# Side-chain swaps in a minibinder against a Nocardioides antitoxin-domain protein

The target is the antitoxin Xre/MbcA/ParS-like toxin-binding domain-containing protein from Nocardioides.

Target sequence: MTGGQVHEMAEVVGPFWSEARAVAALGVSAETVASRRDSGTILALPTNDGVLVYPVDQFQKVGGGGDDVEVKPALLPFLRALRGFDPWAVAVLLHTPAPELDGATPLGWLSDGGAPDTLTRLGEVVAREWASSGPPSVGH

Starting binder: SDEEFLKRKAAVVMVILRAKKRMVKKIAKKYGMDEEEAKKKVKKYIKKERKLARKMLKNNPELAELVKEIIEEEGDEFLLEEFEEILKE

In silico complex, binder last:
């Protein structure tokens, strides 16, 4: 069995797709997914073995009734604001209540129809906090 | 590698501790209360995340040491107190 160890973090941020499943579900090439990782427009989590897994909660169905998905568009500015920080930290943040969101998690905020700009502002606040605190995370 | 993943786990614990700090500070300011009162109000909002952080730190003494070193380098007394409180249970 590949994919590295399942840790306590997976209970909070799962479920995950493999890269092959994410590529198929997005309907794009693996090269496009790699480009999106580099630009901060998809969240990928390296396991202990270095294999990438993709948290499913970032995706939504593309309109029109097909089976394809996209990263939630309202999430993109948040992910871009946090580009360069540890991706597991970002994933946990997506599941962590925030006072800026009236106690909702970022994902819950979007699911409840909360204003995307409020989430984007949280991402900017957190990015400044993380950049001004101790050593940056081990991500890229 | 195990060492790289240890640093990722440390980053996760720090996210949780910093989130609690930010929440306590904002609630204390919003309602004009001291931080100890605000901690009581915050308790239920981060129960799941606090449980995760505690489990990670208790299960891995090397992680606990790394997190403590990070907090001490930052000199953040709020985070140090919270780190110690999590380990008490």
């Amino acid at each position: 069995m590949t994919g590295g160890q399942v840790h306590e973090m997976a209970e909070v941020v799962g479920p995950f797709w493999s890269e092959a499943r994410a590529v198929a579900a997005l309907g794009v090439s693996a090269e496009t997914v790699a480009s999106r990782r580099d630009s901060g427009t998809i969240l990928a989590l390296p396991t202990n073995d270095g294999v990438l897994v993709y948290p499913v909660d970032q995706f939504q169905k593309v309109g029109g009734g097909g089976d394809d998905v996209e990263v939630k568009p309202a999430l993109l500015p948040f992910l871009r604001a946090l580009r360069g920080f540890d991706p597991w930290a970002v994933a946990v943040l997506l599941h962590t209540p925030a006072p800026e969101l009236d106690g909702a998690t970022p994902l819950g905020w979007l699911s409840d129809g909360g204003a995307p700009d409020t989430l984007t502002r949280l991402g900017e606040v957190v990015a400044r906090e993380w950049a001004s605190s101790g050593p940056p995370s081990v991500g890229h | 590698s195990d060492e790289e993943f240890l640093k990722r786990k440390a980053a996760v614990v720090m996210v949780i501790l910093r989130a609690k700090k930010r929440m306590v500070k904002k609630i204390a300011k919003k309602y004009g209360m001291d931080e100890e009162e605000a901690k009581k109000k915050v308790k239920k909002y981060i129960k799941k995340e606090r449980k995760l952080a505690r489990k990670m730190l208790k299960n891995n003494p090397e992680l606990a040491e790394l997190v403590k070193e990070i907090i001490e380098e930052e000199g953040d007394e709020f985070l140090l107190e919270e780190f110690e409180e999590i380990l008490k249970e």

None of these binders has been made or assayed, and all structures and binding effects are computed predictions.

## Round 1: F5Y and A11G

Each round alters the template, the best binder so far. Both swaps here lie in its first helix, where Phe5 rests against target Met9, Thr47, Asn48 and Trp88, and Ala11 against target Asp86. The variant is predicted to engage the target far less strongly than the template.

Tyr5 hydrogen-bonds to the target backbone at Gln5 and Val6 but leaves Met9, Thr47 and Trp88, while Gly11 leaves Asp86. Lost packing and glycine's poor helix propensity may both contribute.

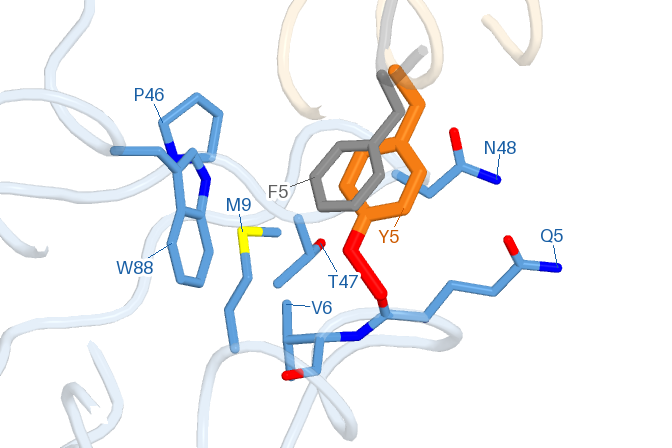
F5Y near target Gln5, Met9, Asn48 and Trp88, with the old side chain gray, the new one orange and target residues blue. In every panel, a dashed line is a polar contact in that particular model; only those that persist from model to model count as bonds in the text.

## Round 2: A11I

Binder Ala11, which touches target Asp86, becomes isoleucine. In the model, A11I seems to diminish affinity.

Ile11 finds no additional partner, and binder Arg8 and Glu74 lose contact with target Trp88 and Ser133, respectively. The branched side chain may be too bulky here.

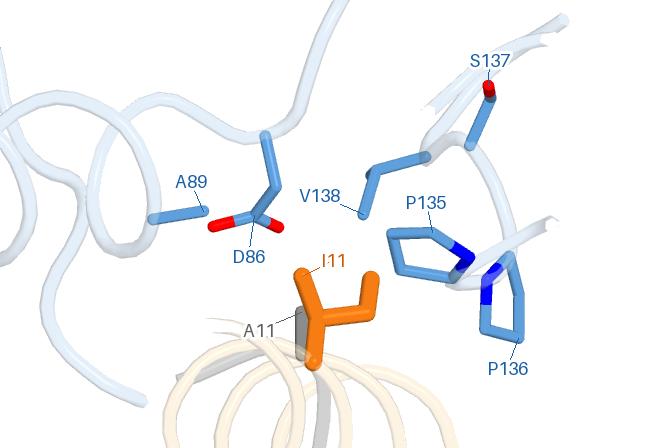
A11I near target Asp86 and Ala89.

## Round 3: R22L

Arg22, in the binder's first helix, forms salt bridges with target Glu100 and Glu129. The predicted effect of R22L is to reduce binding sharply.

Leu22 only grazes Glu100. This acidic patch probably needs the reach and positive charge of arginine.

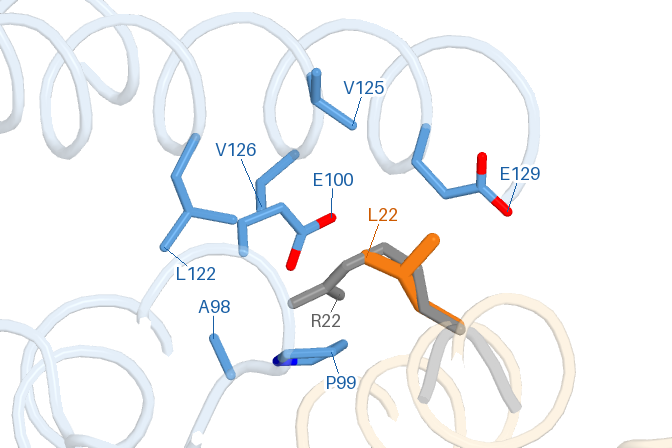
R22L near target Glu100 and Glu129.

## Round 4: V12M

Binder Val12 sits in a hydrophobic patch formed by target Met9, Trp88 and Val92. The computed affinity of the V12M variant falls behind the template's.

Met12 keeps these partners, but Leu52 and Met56 of the binder's second helix lose target Met9. The longer side chain may crowd out its neighbors.

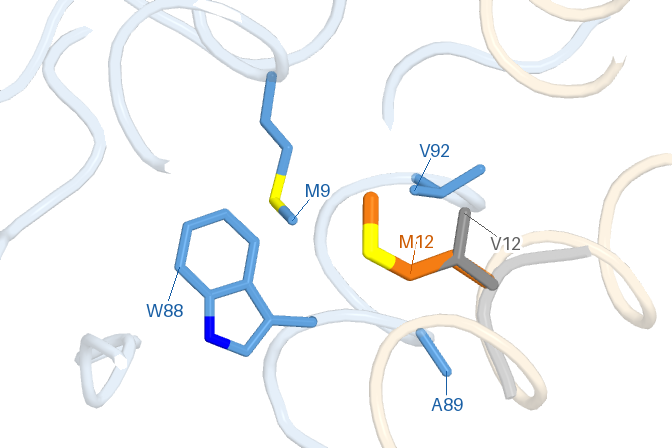
V12M near target Met9, Trp88 and Val92.

## Round 5: K7F and M23D

In the binder's first helix, Lys7 brushes target Val138, and Met23 lies against target Pro97 and Pro99. With both swaps, predicted affinity holds, and the template is retained.

Phe7 makes no lasting contact. Asp23 keeps Pro99, loses Pro97 and brings a like charge near target Glu100. The contacts do not explain why this is tolerated.

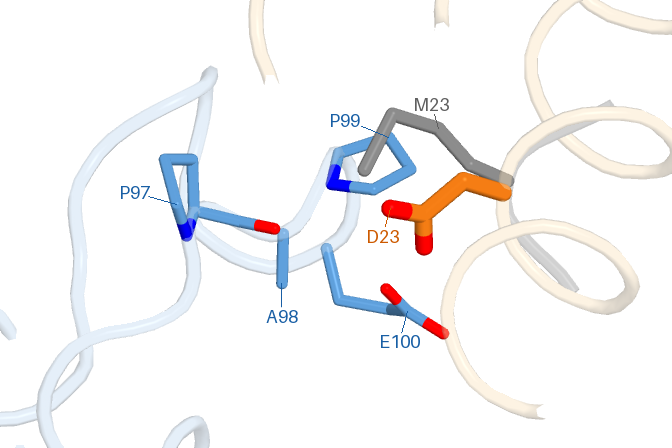
M23D near target Pro97, Pro99 and Glu100.

## Round 6: E49Q

Glu49, in the binder's second helix, leans on target Thr96. The E49Q variant is expected to engage the target more strongly and becomes the template.

Gln49 keeps Thr96 and adds a hydrogen bond to the backbone of target His95. A likely explanation is that its amide can donate to a backbone carbonyl, which a charged carboxylate cannot.

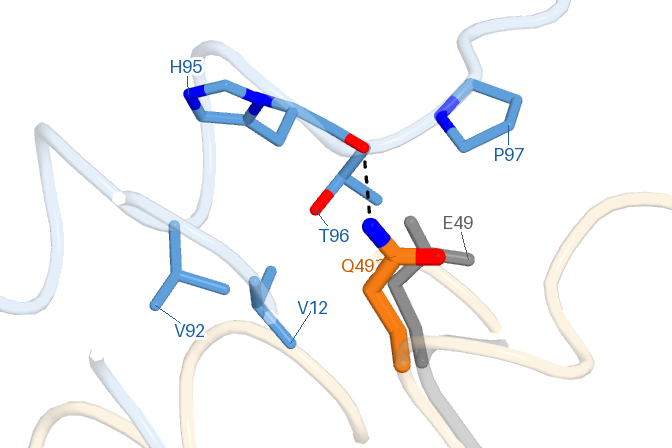
E49Q near target His95 and Thr96.

## Round 7: K9I

Lys9, in the binder's first helix, contacts target Gln5. K9I appears to lower the modelled affinity.

Ile9 keeps Gln5 and reaches target Met9, but binder Phe5 loses Met9. The swap may merely displace an existing contact while removing a polar group suited to glutamine.

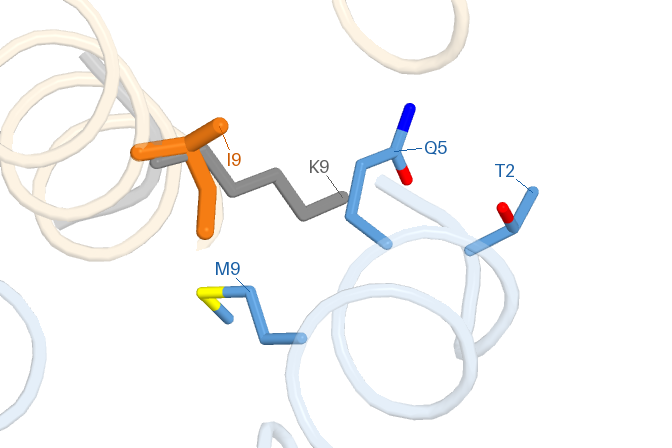
K9I near target Gln5 and Met9.

## Round 8: R22L and E73P

Binder Arg22 pairs with target Glu100 and Glu129, whereas Glu73, in the third helix, has no steady partner. Together, the swaps are predicted to reduce binding.

Leu22 only skims Glu129, Pro73 stays clear of the target, and binder Glu74 loses target Ser133. The missing salt bridges probably matter, as in round 3, although proline may also disturb its helix.

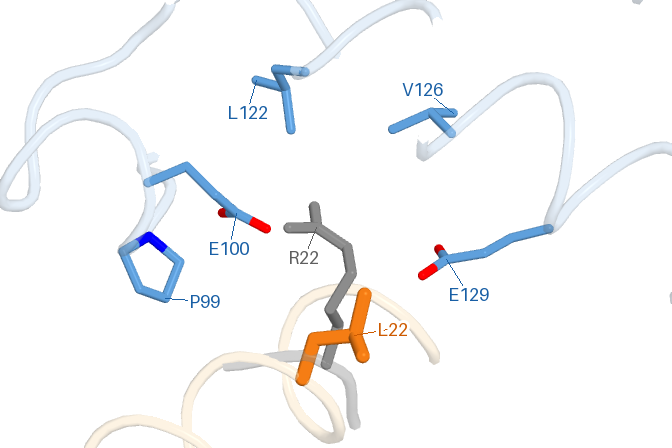
R22L near target Glu100 and Glu129.

## Round 9: F5I

In this template, binder Phe5 touches target Val6, Met9, Thr47, Asn48 and Trp88. The predicted affinity of the F5I variant comes out about even, so Phe5 stays.

Ile5 retains only Asn48. Binder Arg8 trades its salt bridge with target Asp86 for a hydrogen bond to the backbone of target Pro46, and binder Lys55 loses its bridge to target Glu11. The contacts do not readily explain why so much loss costs so little.

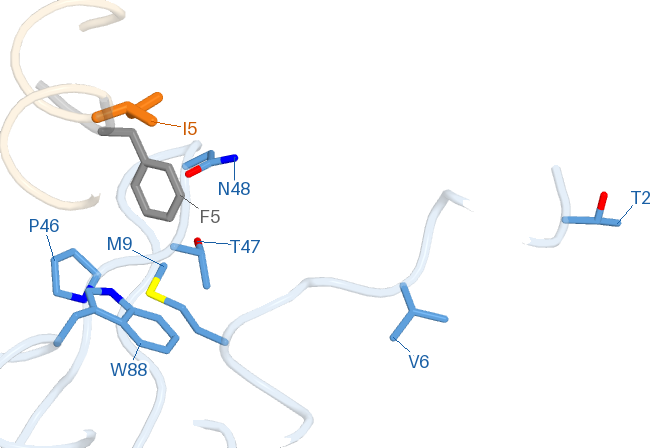
F5I near target Met9, Thr47, Asn48 and Trp88.

## Round 10: D2Q and V12F

Binder Asp2 hydrogen-bonds to target Asn48, and Val12 rests on target Met9, Trp88 and Val92. As a result of the swaps, computed affinity decreases.

Gln2 scarcely reaches Asn48, while Phe12 keeps its patch and adds target Val13. Excess bulk at position 12 would agree with round 4, but the lost hydrogen bond may contribute.

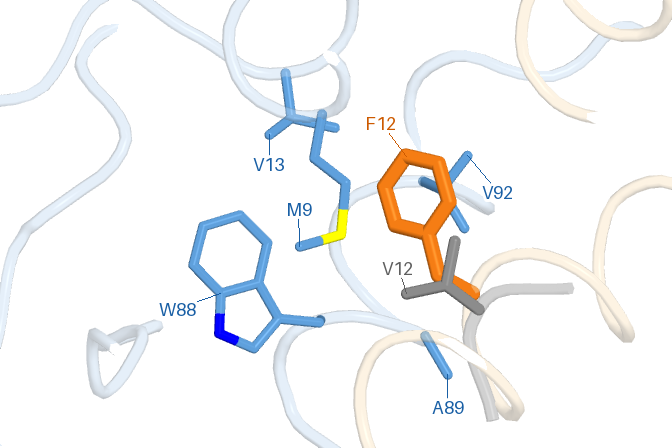
V12F near target Met9, Val13, Trp88 and Val92.

## Round 11: D2Y and M23I

Binder Asp2 bonds to target Asn48, and Met23 covers target Pro97 and Pro99. The variant is predicted to engage the target much less strongly than the template.

Ile23 keeps both prolines, but Tyr2 has no steady partner, and binder Phe5 loses target Val6, Met9 and Thr47. This suggests a loosening at the start of the first helix, though neither swap is isolated.

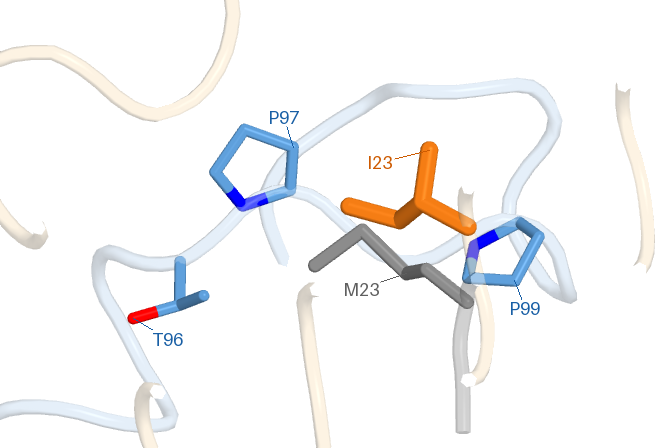
M23I near target Pro97 and Pro99.

## Round 12: S1E and R22E

The binder's terminal Ser1 lightly touches target Asn48, and Arg22 bridges target Glu100 and Glu129. The pair seems to diminish predicted affinity greatly.

Glu1 loses touch with the target, Glu22 places a negative charge beside Glu129, and binder Glu74 leaves target Ser133. Replacing attraction with repulsion is the likelier cause, since removing Arg22 alone is already costly.

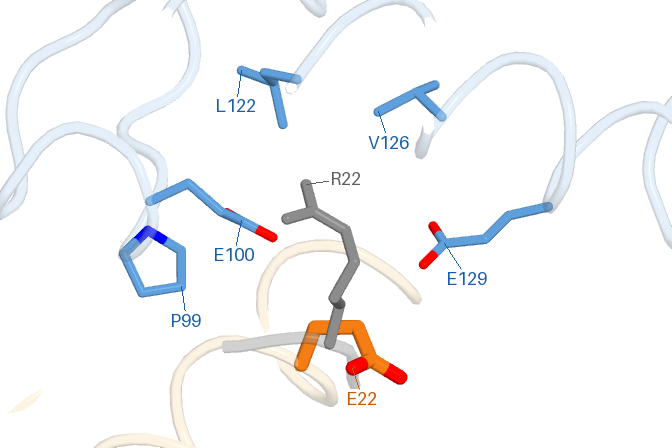
R22E near target Glu100 and Glu129.

## Round 13: R8S and K26H

In the binder's first helix, Arg8 contacts target Pro46 and Trp88 and forms a salt bridge with Asp86. Lys26 lies on target Pro99 and pairs with Glu100. The swaps are predicted to improve binding, and both enter the template.

Ser8 hydrogen-bonds to Asp86 and keeps Trp88, His26 keeps Pro99, and binder Ser1 gains a backbone-to-backbone hydrogen bond with target Asn48. Shorter side chains may seat the helix well enough to outweigh the lost salt bridges, but their contributions cannot be separated.

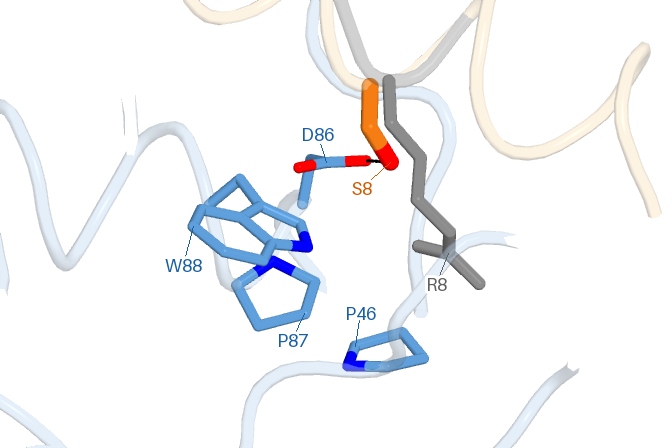
R8S near target Pro46, Asp86 and Trp88.

## Round 14: H26Y and K55N

Binder His26 rests on target Pro99, and Lys55, in the second helix, on target Glu8. Modelled affinity is about level with that of the template, which stands.

Tyr26 also rests on Pro99, suggesting that either ring serves, while Asn55 nearly loses Glu8. Binder Val15 gains target Val92, and binder Tyr45 loses target Gly103.

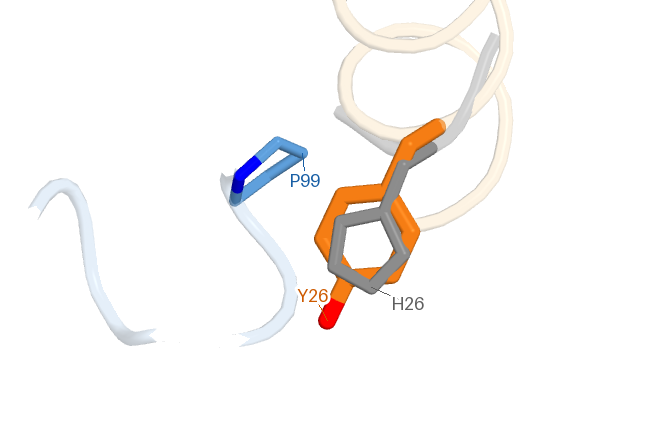
H26Y near target Pro99.

## Round 15: Y45M and M56L

In the binder's second helix, Tyr45 touches target Gly103, and Met56 touches target Met9. With these swaps, predicted affinity increases, and both are carried forward.

Met45 reaches target Pro97 as well as Gly103, whereas Leu56 only brushes target Glu8. Binder Arg22, Met23 and Lys30 gain target Pro99, Gly103 and a salt bridge with Asp102, respectively, although binder Arg18 and Arg22 leave target Glu129. Flexible methionine may let the binder settle against this proline-rich loop, but M56L could share the credit.

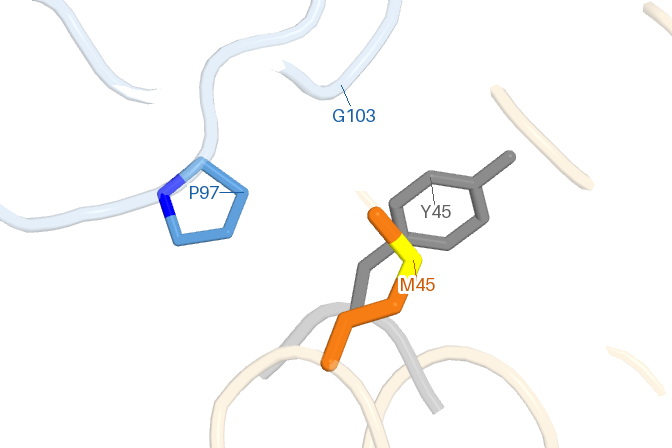
Y45M near target Pro97 and Gly103.

## Round 16: K9R and Q49R

Binder Lys9 now hydrogen-bonds to target Gln5, while Gln49 touches target Thr96 and bonds to the His95 backbone. The variant is expected to engage the target about as strongly as the template and is not adopted.

Arg9 moves to target Met9, and binder Ser1 and Asp2 lose their bonds to target Asn48. Arg49 touches target Val12 and preserves the His95 bond, consistent with a preference for a hydrogen-bond donor there.

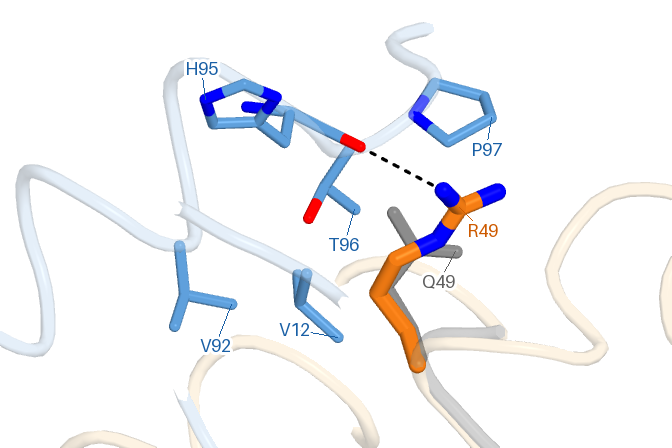
Q49R near target Val12, His95 and Thr96.

## Round 17: S1Q and N59H

Binder Ser1 bonds through its backbone to target Asn48, and Asn59, in the second helix, hydrogen-bonds to target Glu8. The swaps seem to leave computed affinity intact, and the template is unchanged.

Gln1 and His59 make only glancing contacts, and binder Asp2 also loses its bond to Asn48. These peripheral hydrogen bonds may contribute little.

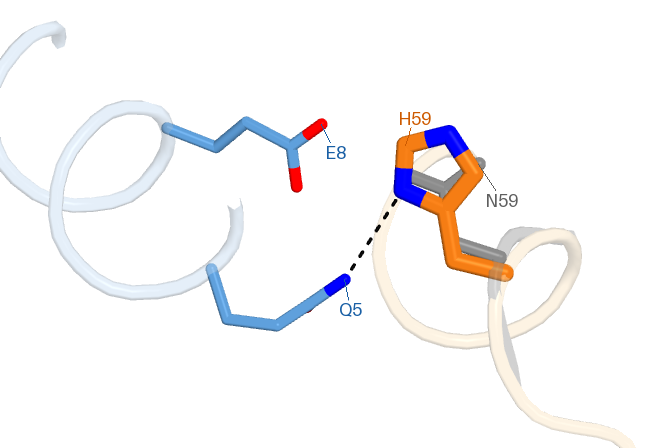
N59H near target Gln5 and Glu8.

## Round 18: D2L and V12Y

Binder Asp2 bonds to target Asn48, and Val12 sits against target Met9, Trp88 and Val92. The predicted effect of the pair is to weaken binding, so the template is kept.

Tyr12 adds target Ala89, but Leu2 has no steady partner, binder Ser1 loses its bond to Asn48, and binder Phe5 leaves target Gln5 and Met9. A large residue at position 12 may again displace neighbors, though D2L could also be responsible.

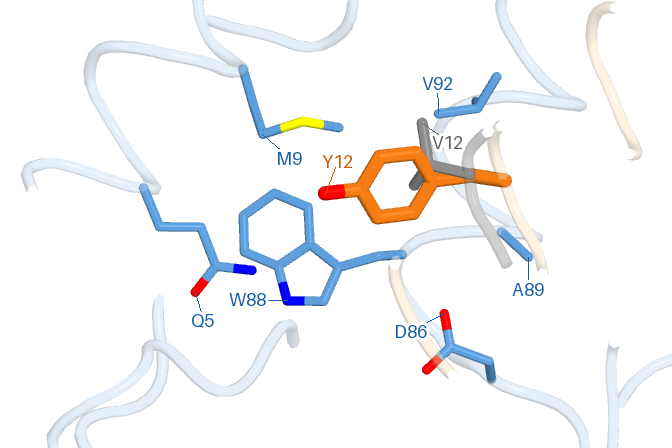
V12Y near target Met9, Trp88, Ala89 and Val92.

## What the target asks of a binder

The best design, from round 15, carries R8S, K26H, Y45M, E49Q and M56L. It is predicted to bind far better than the starting binder, with a confidently modelled interface.

Final binder: SDEEFLKSKAAVVMVILRAKKRMVKHIAKKYGMDEEEAKKKVKKMIKKQRKLARKLLKNNPELAELVKEIIEEEGDEFLLEEFEEILKE

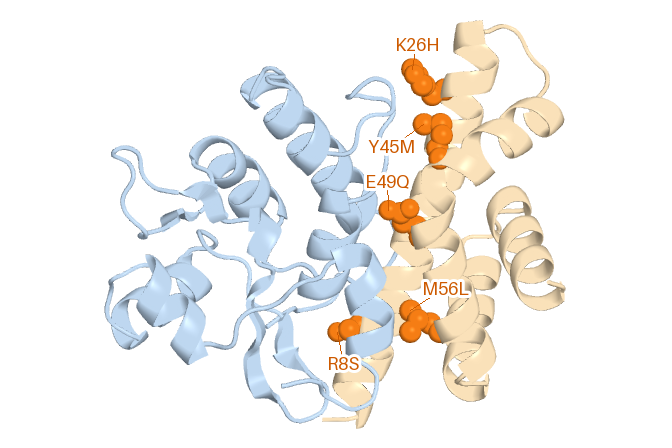
The final complex, with the target pale blue, the binder pale orange and side chains that differ from the start as orange spheres.

The predictions favor compact hydrophobic side chains on the patch around target Met9, Trp88 and Val92. Binder Val12 occupies it, flanked by Phe5, Ile16, Leu52 and Val15, which extends to target Leu93 and Trp130. Every variant with a larger residue at position 12 falls behind, whereas position 5 tolerates isoleucine. Near target Asp86, the favored binder residues are small: Ala11 and Ser8, the latter gained alongside His26.

Along the target loop from Thr96 to Gly103, the predictions favor arginine at binder position 22, facing target Glu100, and a hydrogen-bond donor at position 49 for the nearby His95 backbone. Binder Met23, His26 and Met45 cover the loop's prolines, and Lys30 pairs with target Asp102.

The models argue against leucine or glutamate at binder position 22, isoleucine at 9 or 11, and extra bulk at 12. Replacing Asp2 also warrants caution, although it is only ever changed alongside another residue. Added contacts alone do not predict a gain, particularly when they displace those of neighboring side chains.